Q: What is the starting design, and how does it sit?

A: It is a nanobody against methylated-DNA--protein-cysteine methyltransferase from Alteromonadales.

Target: MNKNEKIQYIARLIPSGKVATYGQVADLAGFPNGARMVGRALAAAPEGSQIPWHRIINSQGKISLPKDSNAYREQMERLRSEGVIITNGKIKMSEYCWHPDSATLILSIPF

Starting binder: QVQLQESGGGLVQPGGSLRLSCAASGTVANGFYVGWYRQAPGKERELVASIFDGIYIYYAESVEGRFTISRDNVKNTLYLQMNSLKPEDTAMYYCRDRVHNSWGQGTQVTVSS

In silico complex, binder last:
């Protein structure tokens, strides 16, 4: 798998009701300090990939979109429907951050 | 519900240029997760260019360096500037709102001498 496909693979594993940061997704895909690579991988996602982009948030635990945007509202609504509590655009990461076993997960990534 | 309408297609000679436009109504105006796709006769629809989070841009290898995706948030419009067109670029071109999984009706681009 190329870099984008590895990142897309990890992103699809984020469970409903959990979130991950861009940096966390990059780290788990094998690209430390690669948070920007995640945005590019989402842009490159093929049709029908159904990547849960709404479960990926910034390092501060925030939805980074403008609060008056329709995309912000859509991300918030999808997360809330999955049981994630959002207050002033922030998520309590101690409760909702995805904590997979990173060693096991990294070893499972197809080449 | 989101409505998308492509325009700007046509017949052009090899090496020519076209600018496609995608006018959006409803909730897609911000261009958060949008893309251009194309489908040539007998082929599957393929992603040509995409924007995620308003700033992350992807181009298919076959068009990189020749095509430019952009948007105008004031006009609520997504563009695809296509330069150095080749016969292989002949296809129906579609815009898509990837947040709401909405498609336009398409605009035909034909590159022929």
């Amino acid at each position: 798998m190329n870099k984008n496909e590895k990142i897309q693979y990890i992103a699809r594993l984020i469970p409903s009701g959990k979130v991950a940061t861009y940096g966390q997704v990059a780290d788990l895909a094998g690209f430390p300090n690669g948070a920007r690579m995640v945005g590019r991988a989402l842009a490159a996602a093929p049709e029908g990939s159904q990547i849960p982009w709404h479960r990926i948030i910034n390092s501060q635990g925030k939805i980074s979109l403008p609060k008056d945007s329709n995309a912000y509202r859509e991300q918030m609504e999808r997360l809330r429907s999955e049981g994630v509590i959002i207050t002033n655009g922030k998520i309590k990461m101690s409760e909702y951050c995805w904590h997979p076993d990173s060693a096991t997960l990294i070893l499972s990534i197809p080449f | 519900q989101v409505q998308l309408q492509e325009s700007g297609g046509g017949l052009v000679q090899p090496g020519g240029s076209l600018r496609l436009s995608c006018a959006a109504s409803g909730t897609v105006a911000n261009g958060f997760y949008v893309g251009w796709y194309r489908q040539a006769p007998g082929k599957e629809r393929e992603l040509v260019a995409s924007i995620f989070d308003g700033i992350y841009i992807y181009y298919a290898e076959s068009v990189e360096g020749r095509f430019t995706i952009s948007r105008d948030n004031v006009k609520n419009t997504l563009y695809l500037q296509m330069n150095s067109l080749k016969p292989e670029d002949t296809a129906m071109y579609y815009c898509r709102d990837r947040v709401h999984n909405s498609w336009g009706q398409g605009t035909q681009v034909t590159v022929s001498s």

Structures and outcomes alike are computed, not measured. Numbering is sequential along each chain, not an antibody scheme. The binder's Phe32, Tyr33, Phe52 and Val99 gather around target Trp53, while its Tyr56 and Tyr58 lie along the target helix from Arg36 to Ala44. This design is the first parent sequence.

Q: Is Asp53Glu + Tyr56Arg predicted to hurt or help binding?

A: It hurts badly, leaving no reliable pose. Binder Asp53 only grazes target Leu65, but Tyr56 rests on target Arg36, Gly39 and Arg40, where another positive charge may be repelled.

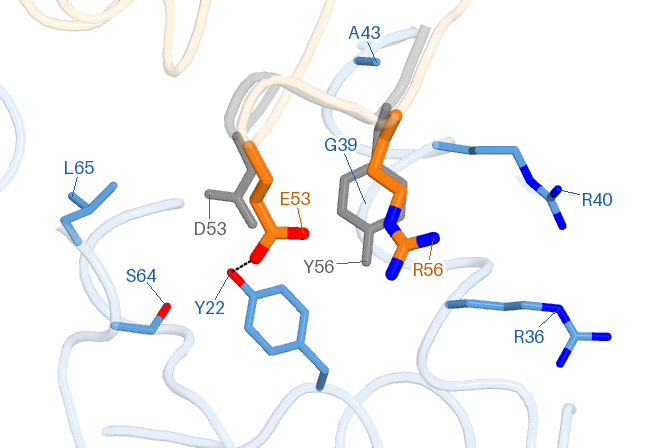
Tyr56Arg and Asp53Glu near target Arg36, Arg40 and Leu65, with old side chains gray, new ones orange and target residues blue. In every panel, a dashed line is a polar contact in that particular model; a bond that most other predictions lack is treated as absent in the text.

Q: Does Asn30His + Phe32Leu + Ser50Met bind more tightly in the model?

A: No, far less tightly, with no dependable placement. The changes shrink binder Phe32, which lies against target Trp53, Leu65 and Ala71, and remove Ser50's hydrogen bond to target Ala43. Asn30 has little contact to lose. No single cause stands out.

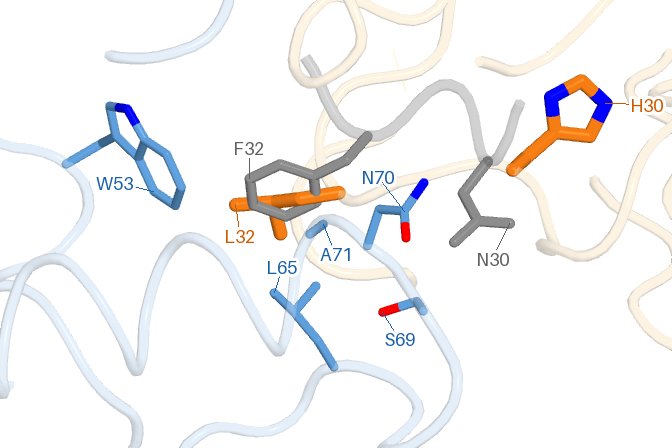
Phe32Leu and Asn30His beside target Trp53, Leu65 and Asn70.

Q: Does Val28Gly + Asn30His + Asp53Asn improve predicted binding?

A: Yes, it goes up. Binder His30 packs against target Asn70 and Ala71, plausibly offering more surface than asparagine. Gly28 brushes target Asn70, and the uncharged Asn53 brushes target Tyr22, Ser64 and Leu65. Credit cannot be divided, and all three enter the parent sequence.

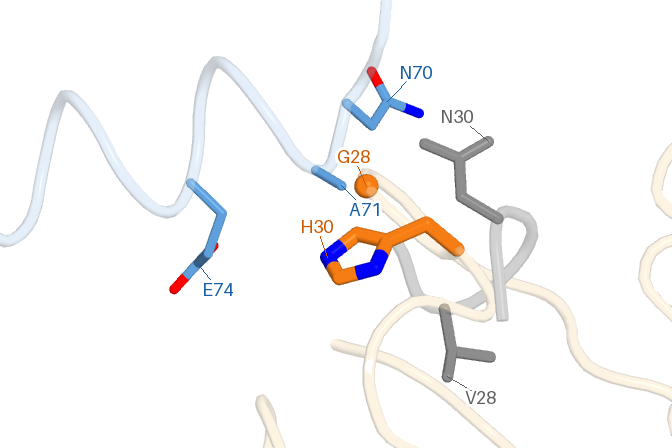
Asn30His and Val28Gly near target Asn70 and Ala71, with the old binder laid onto the new pose.

Q: What would you expect from Phe52Ile + Val99Leu?

A: Expect much weaker binding; the pose becomes uncertain. Binder Phe52 spans target Tyr22, Gly39, Leu42, Ala43 and Trp53, a patch isoleucine may cover poorly. Val99 also meets target Trp53, where leucine's different branching could matter.

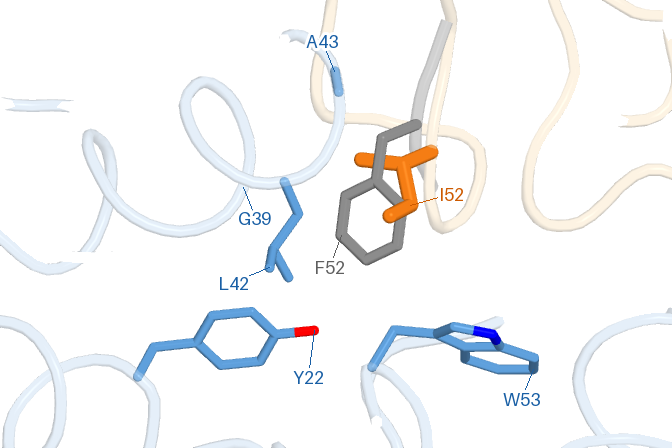
Phe52Ile among target Tyr22, Leu42 and Trp53.

Q: Does Tyr33His + Phe52Asn + Tyr58Thr weaken predicted binding?

A: Yes, greatly, and no convincing pose emerges. Three binder rings covering target Leu42, Ala43, Ala44 and Trp53 give way to smaller, polar groups, which probably suit this nonpolar surface poorly.

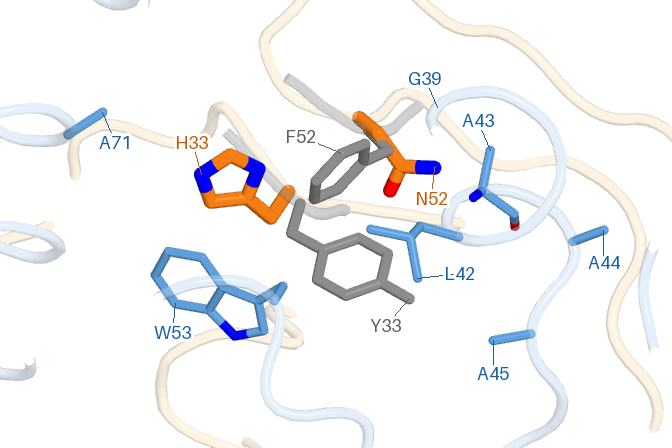
Phe52Asn and Tyr33His near target Leu42 and Trp53, with the variant laid onto the parent's pose.

Q: Should Tyr33Val + Asn53Trp hurt or help?

A: It is predicted to hurt severely, with no settled pose. Valine lacks the reach and hydroxyl with which binder Tyr33 touches target Trp53 and hydrogen-bonds to target Leu42's backbone. Tryptophan may also crowd target Tyr22 and Ser64.

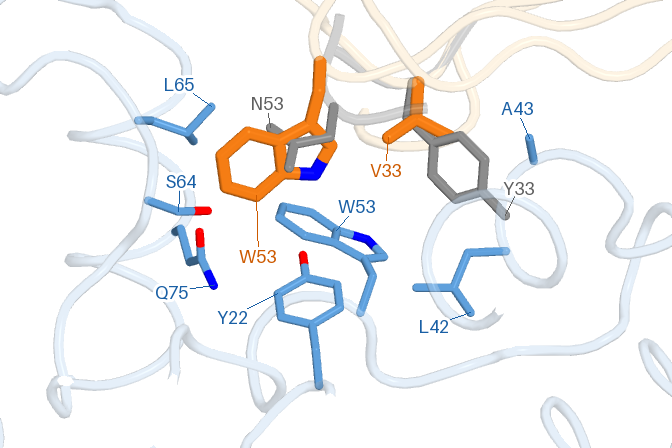
Asn53Trp and Tyr33Val near target Tyr22, Ser64 and Leu42, with the variant laid onto the parent's pose.

Q: Is Gly28Thr + Tyr33Ser modelled to bind more tightly?

A: No, far less tightly, and its position is unclear. Binder Gly28 hardly meets the target, so the likelier cause is losing Tyr33's ring against target Leu42 and Trp53, though neither change is isolated.

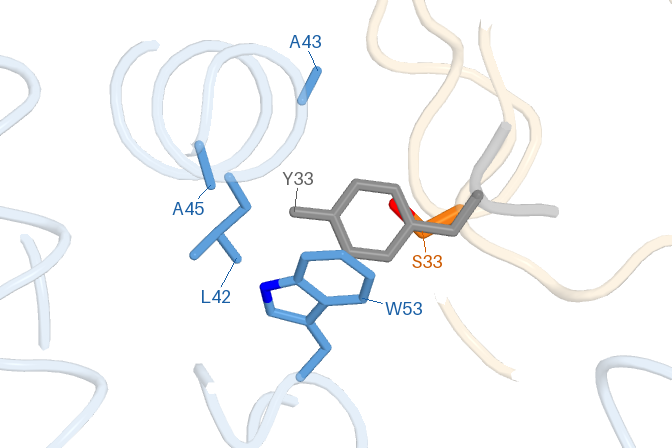
Tyr33Ser beside target Leu42 and Trp53.

Q: Does Phe32Leu + Ser50Met make predicted binding better?

A: Yes, and both join the parent sequence. Binder Leu32 keeps phenylalanine's contacts with target Trp53, Leu65 and Ala71. Met50 loses serine's hydrogen bond but still packs on target Ala43, a reasonable partner for a nonpolar chain. Binder Asn53 gains a hydrogen bond to target Ser64. This design differs from the earlier one containing the pair only by its Gly28 and Asn53, so context evidently matters.

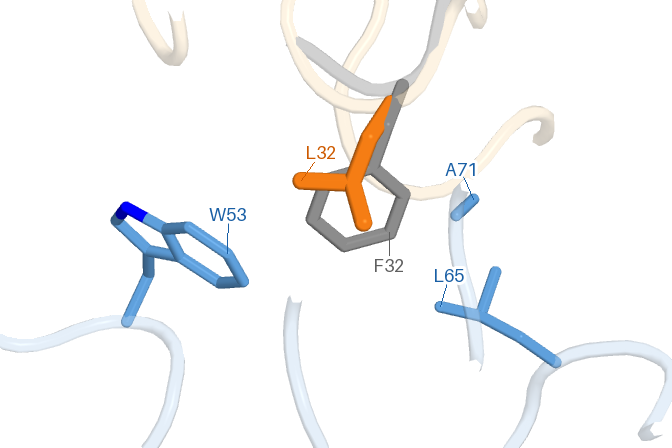
Phe32Leu among target Trp53, Leu65 and Ala71.

Q: What do you expect with His30Leu + Asn53Trp?

A: Expect far weaker binding, without a trustworthy pose. Binder His30 packs against target Asn70 and Ala71, and Asn53 bonds to target Ser64. Greasier replacements probably fit these partly polar spots badly.

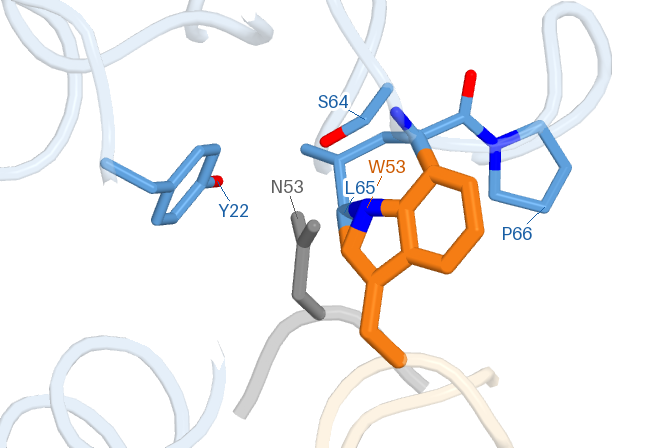
Asn53Trp near target Tyr22, Ser64 and Leu65.

Q: Does Tyr56Thr + Arg96Trp + Arg98Tyr make a weaker binder in the model?

A: Yes, much weaker, and it cannot be placed reliably. Binder Arg96 forms a salt bridge with target Glu47, and Arg98 hydrogen-bonds to target Ser49 and the backbone of Ala45 and Pro46. Neutral rings seem poor substitutes, and threonine likely covers less helix than Tyr56.

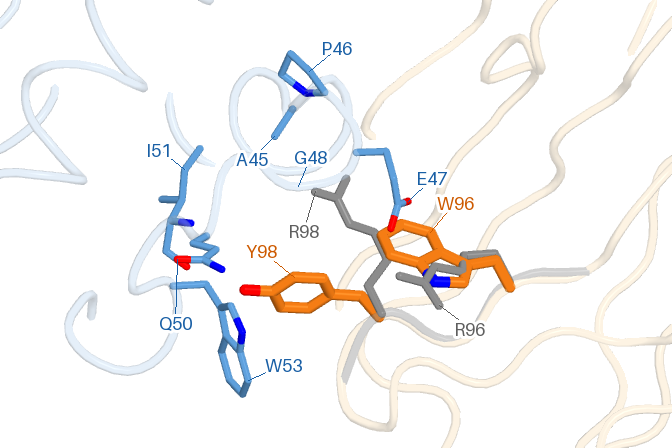
Arg98Tyr and Arg96Trp near target Ala45, Pro46 and Glu47, with the variant laid onto the parent's pose.

Q: Does Tyr33Met + Met50Leu hurt or help predicted binding?

A: It hurts greatly, leaving the pose in doubt. Binder position 33 loses its ring and its bond to target Leu42, while leucine may fit target Ala43 less well than flexible Met50. Hydrophobicity alone seems insufficient.

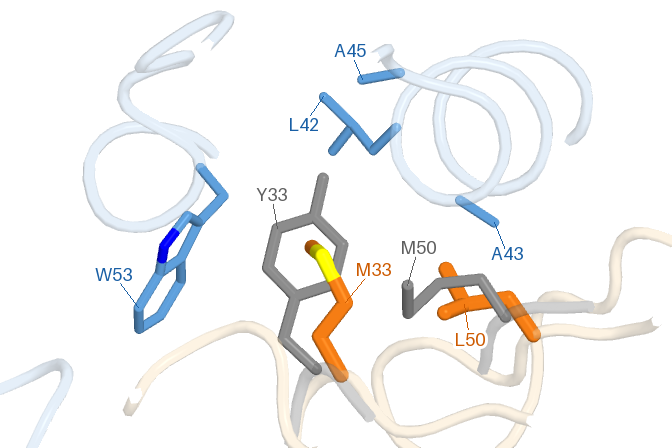
Tyr33Met and Met50Leu beside target Leu42, Ala43 and Trp53.

Q: Should Asn53Arg + Ile57Thr + Arg98Gly bind more tightly?

A: No, the prediction is far weaker, with no clear pose. Glycine removes binder Arg98's grip on the target loop around Pro46, and arginine may be too long for Asn53's bond to target Ser64. Binder Ile57 only skims target Arg40 and Ala43.

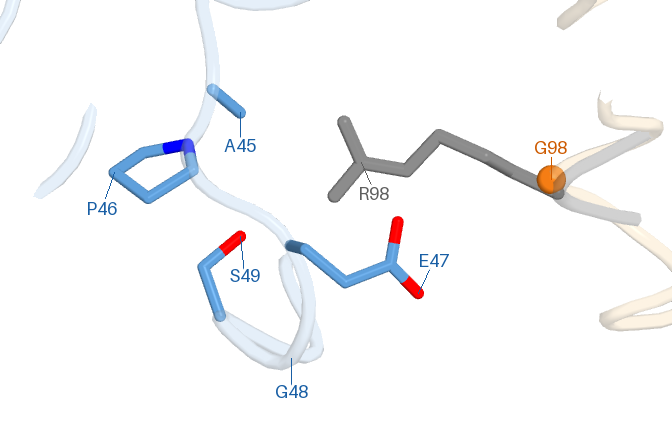
Arg98Gly near target Ala45, Pro46 and Ser49, with the variant laid onto the parent's pose.

Q: Does Phe52Tyr + Tyr58Leu raise predicted binding?

A: No, it falls sharply, and no firm pose is found. Binder Phe52 sits against target Leu42, Ala43 and Trp53, perhaps with no room for a hydroxyl. Losing Tyr58's ring over target Ala43 and Ala44 could equally be responsible.

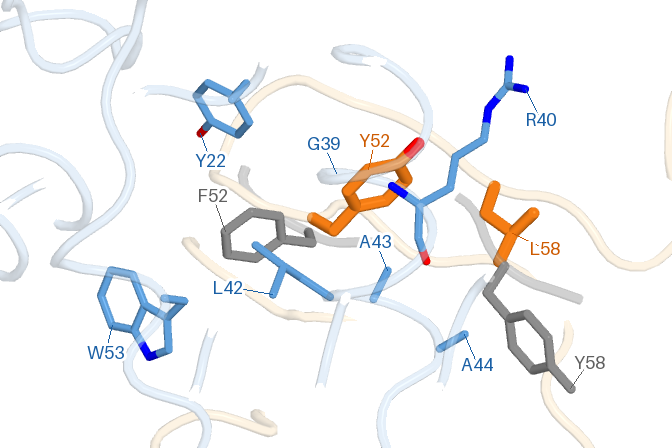
Phe52Tyr and Tyr58Leu near target Leu42, Ala43 and Ala44.

Q: What would you expect from Leu32Phe + Tyr33Trp?

A: Expect stronger binding, and both enter the parent sequence. Restored binder Phe32 touches the same residues as leucine. Trp33 trades tyrosine's hydrogen bond to target Leu42 for one to Ala43's backbone, and packs on target Ala43, Ala45, Ile51 and Trp53. Its broader ring plausibly fills this patch better. Binder His30 gains a bond to target Glu74, though Val99 loses its hold on target Glu74 and Arg78.

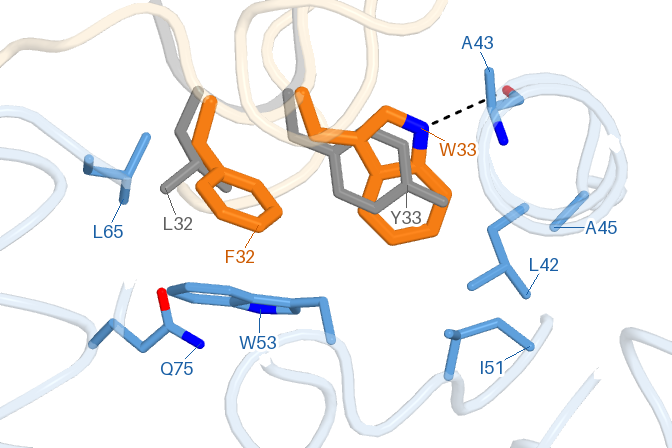
Tyr33Trp and Leu32Phe near target Ala43, Ile51, Trp53 and Leu65.

Q: Does Phe32Ile + Ile51Leu + Asn53Thr weaken modelled binding?

A: Yes, though a pose remains. Binder Ile32 meets target Glu74 instead of Leu65, and Leu51 has no steady contact. Thr53 packs on target Leu65 but loses asparagine's hydrogen bonds to target Tyr22 and Ser64. Binder Trp33's bond to target Ala43 also goes, so lost polar contacts may explain the drop.

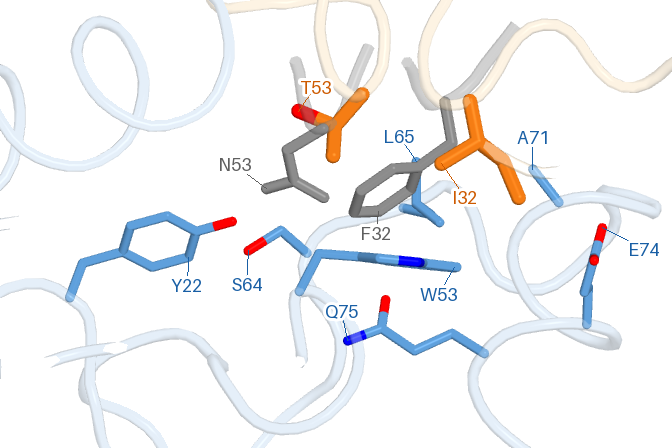
Phe32Ile and Asn53Thr near target Tyr22, Ser64, Leu65 and Glu74.

Q: Is Phe52Leu + Tyr58His expected to hurt or help?

A: It hurts heavily. Binder His58 still touches target Ala44, but Leu52 misses target Tyr22 and Trp53, suggesting that phenylalanine's ring bridges them. The binder's Ala29 and His30 also lose their bonds to target Asn70 and Glu74.

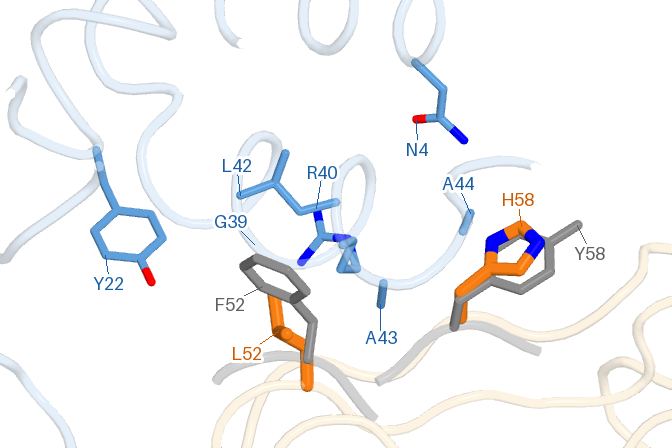
Phe52Leu and Tyr58His near target Tyr22, Leu42 and Ala44.

Q: Which design comes out best?

A: The one carrying Val28Gly + Asn30His + Tyr33Trp + Ser50Met + Asp53Asn. It is predicted to bind far better than the start, with a confidently modelled interface.

Final binder: QVQLQESGGGLVQPGGSLRLSCAASGTGAHGFWVGWYRQAPGKERELVAMIFNGIYIYYAESVEGRFTISRDNVKNTLYLQMNSLKPEDTAMYYCRDRVHNSWGQGTQVTVSS

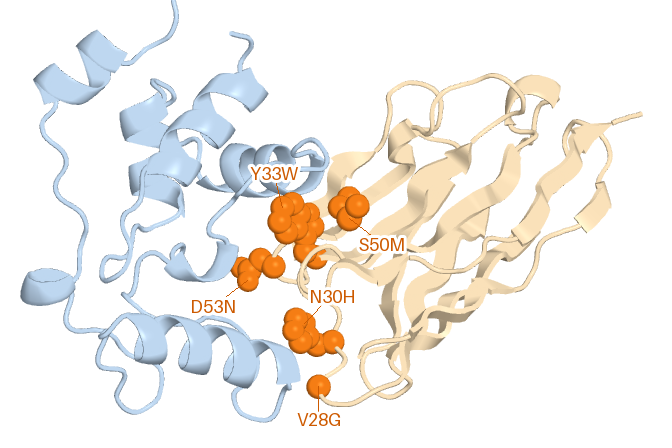
The final complex, target pale blue and binder pale orange, with side chains that differ from the start as orange spheres.

Q: What does this target want from a binder?

A: The predictions favor nonpolar cover around target Ala43 and Trp53: binder Trp33 and Phe52, with phenylalanine or leucine at 32, Met50 and Val99. Binder Tyr56 and Tyr58 lie along the neighboring helix. At the polar rim, they favor binder His30 for target Glu74, Asn53 for target Tyr22 and Ser64, and Arg96 and Arg98 for target Glu47 and its loop.

They argue against shrinking the binder's ring at 33, replacing Phe52, putting bulky residues at 53, or removing those arginines. Because every design combines changes, each preference is an inference and may depend on the surrounding sequence.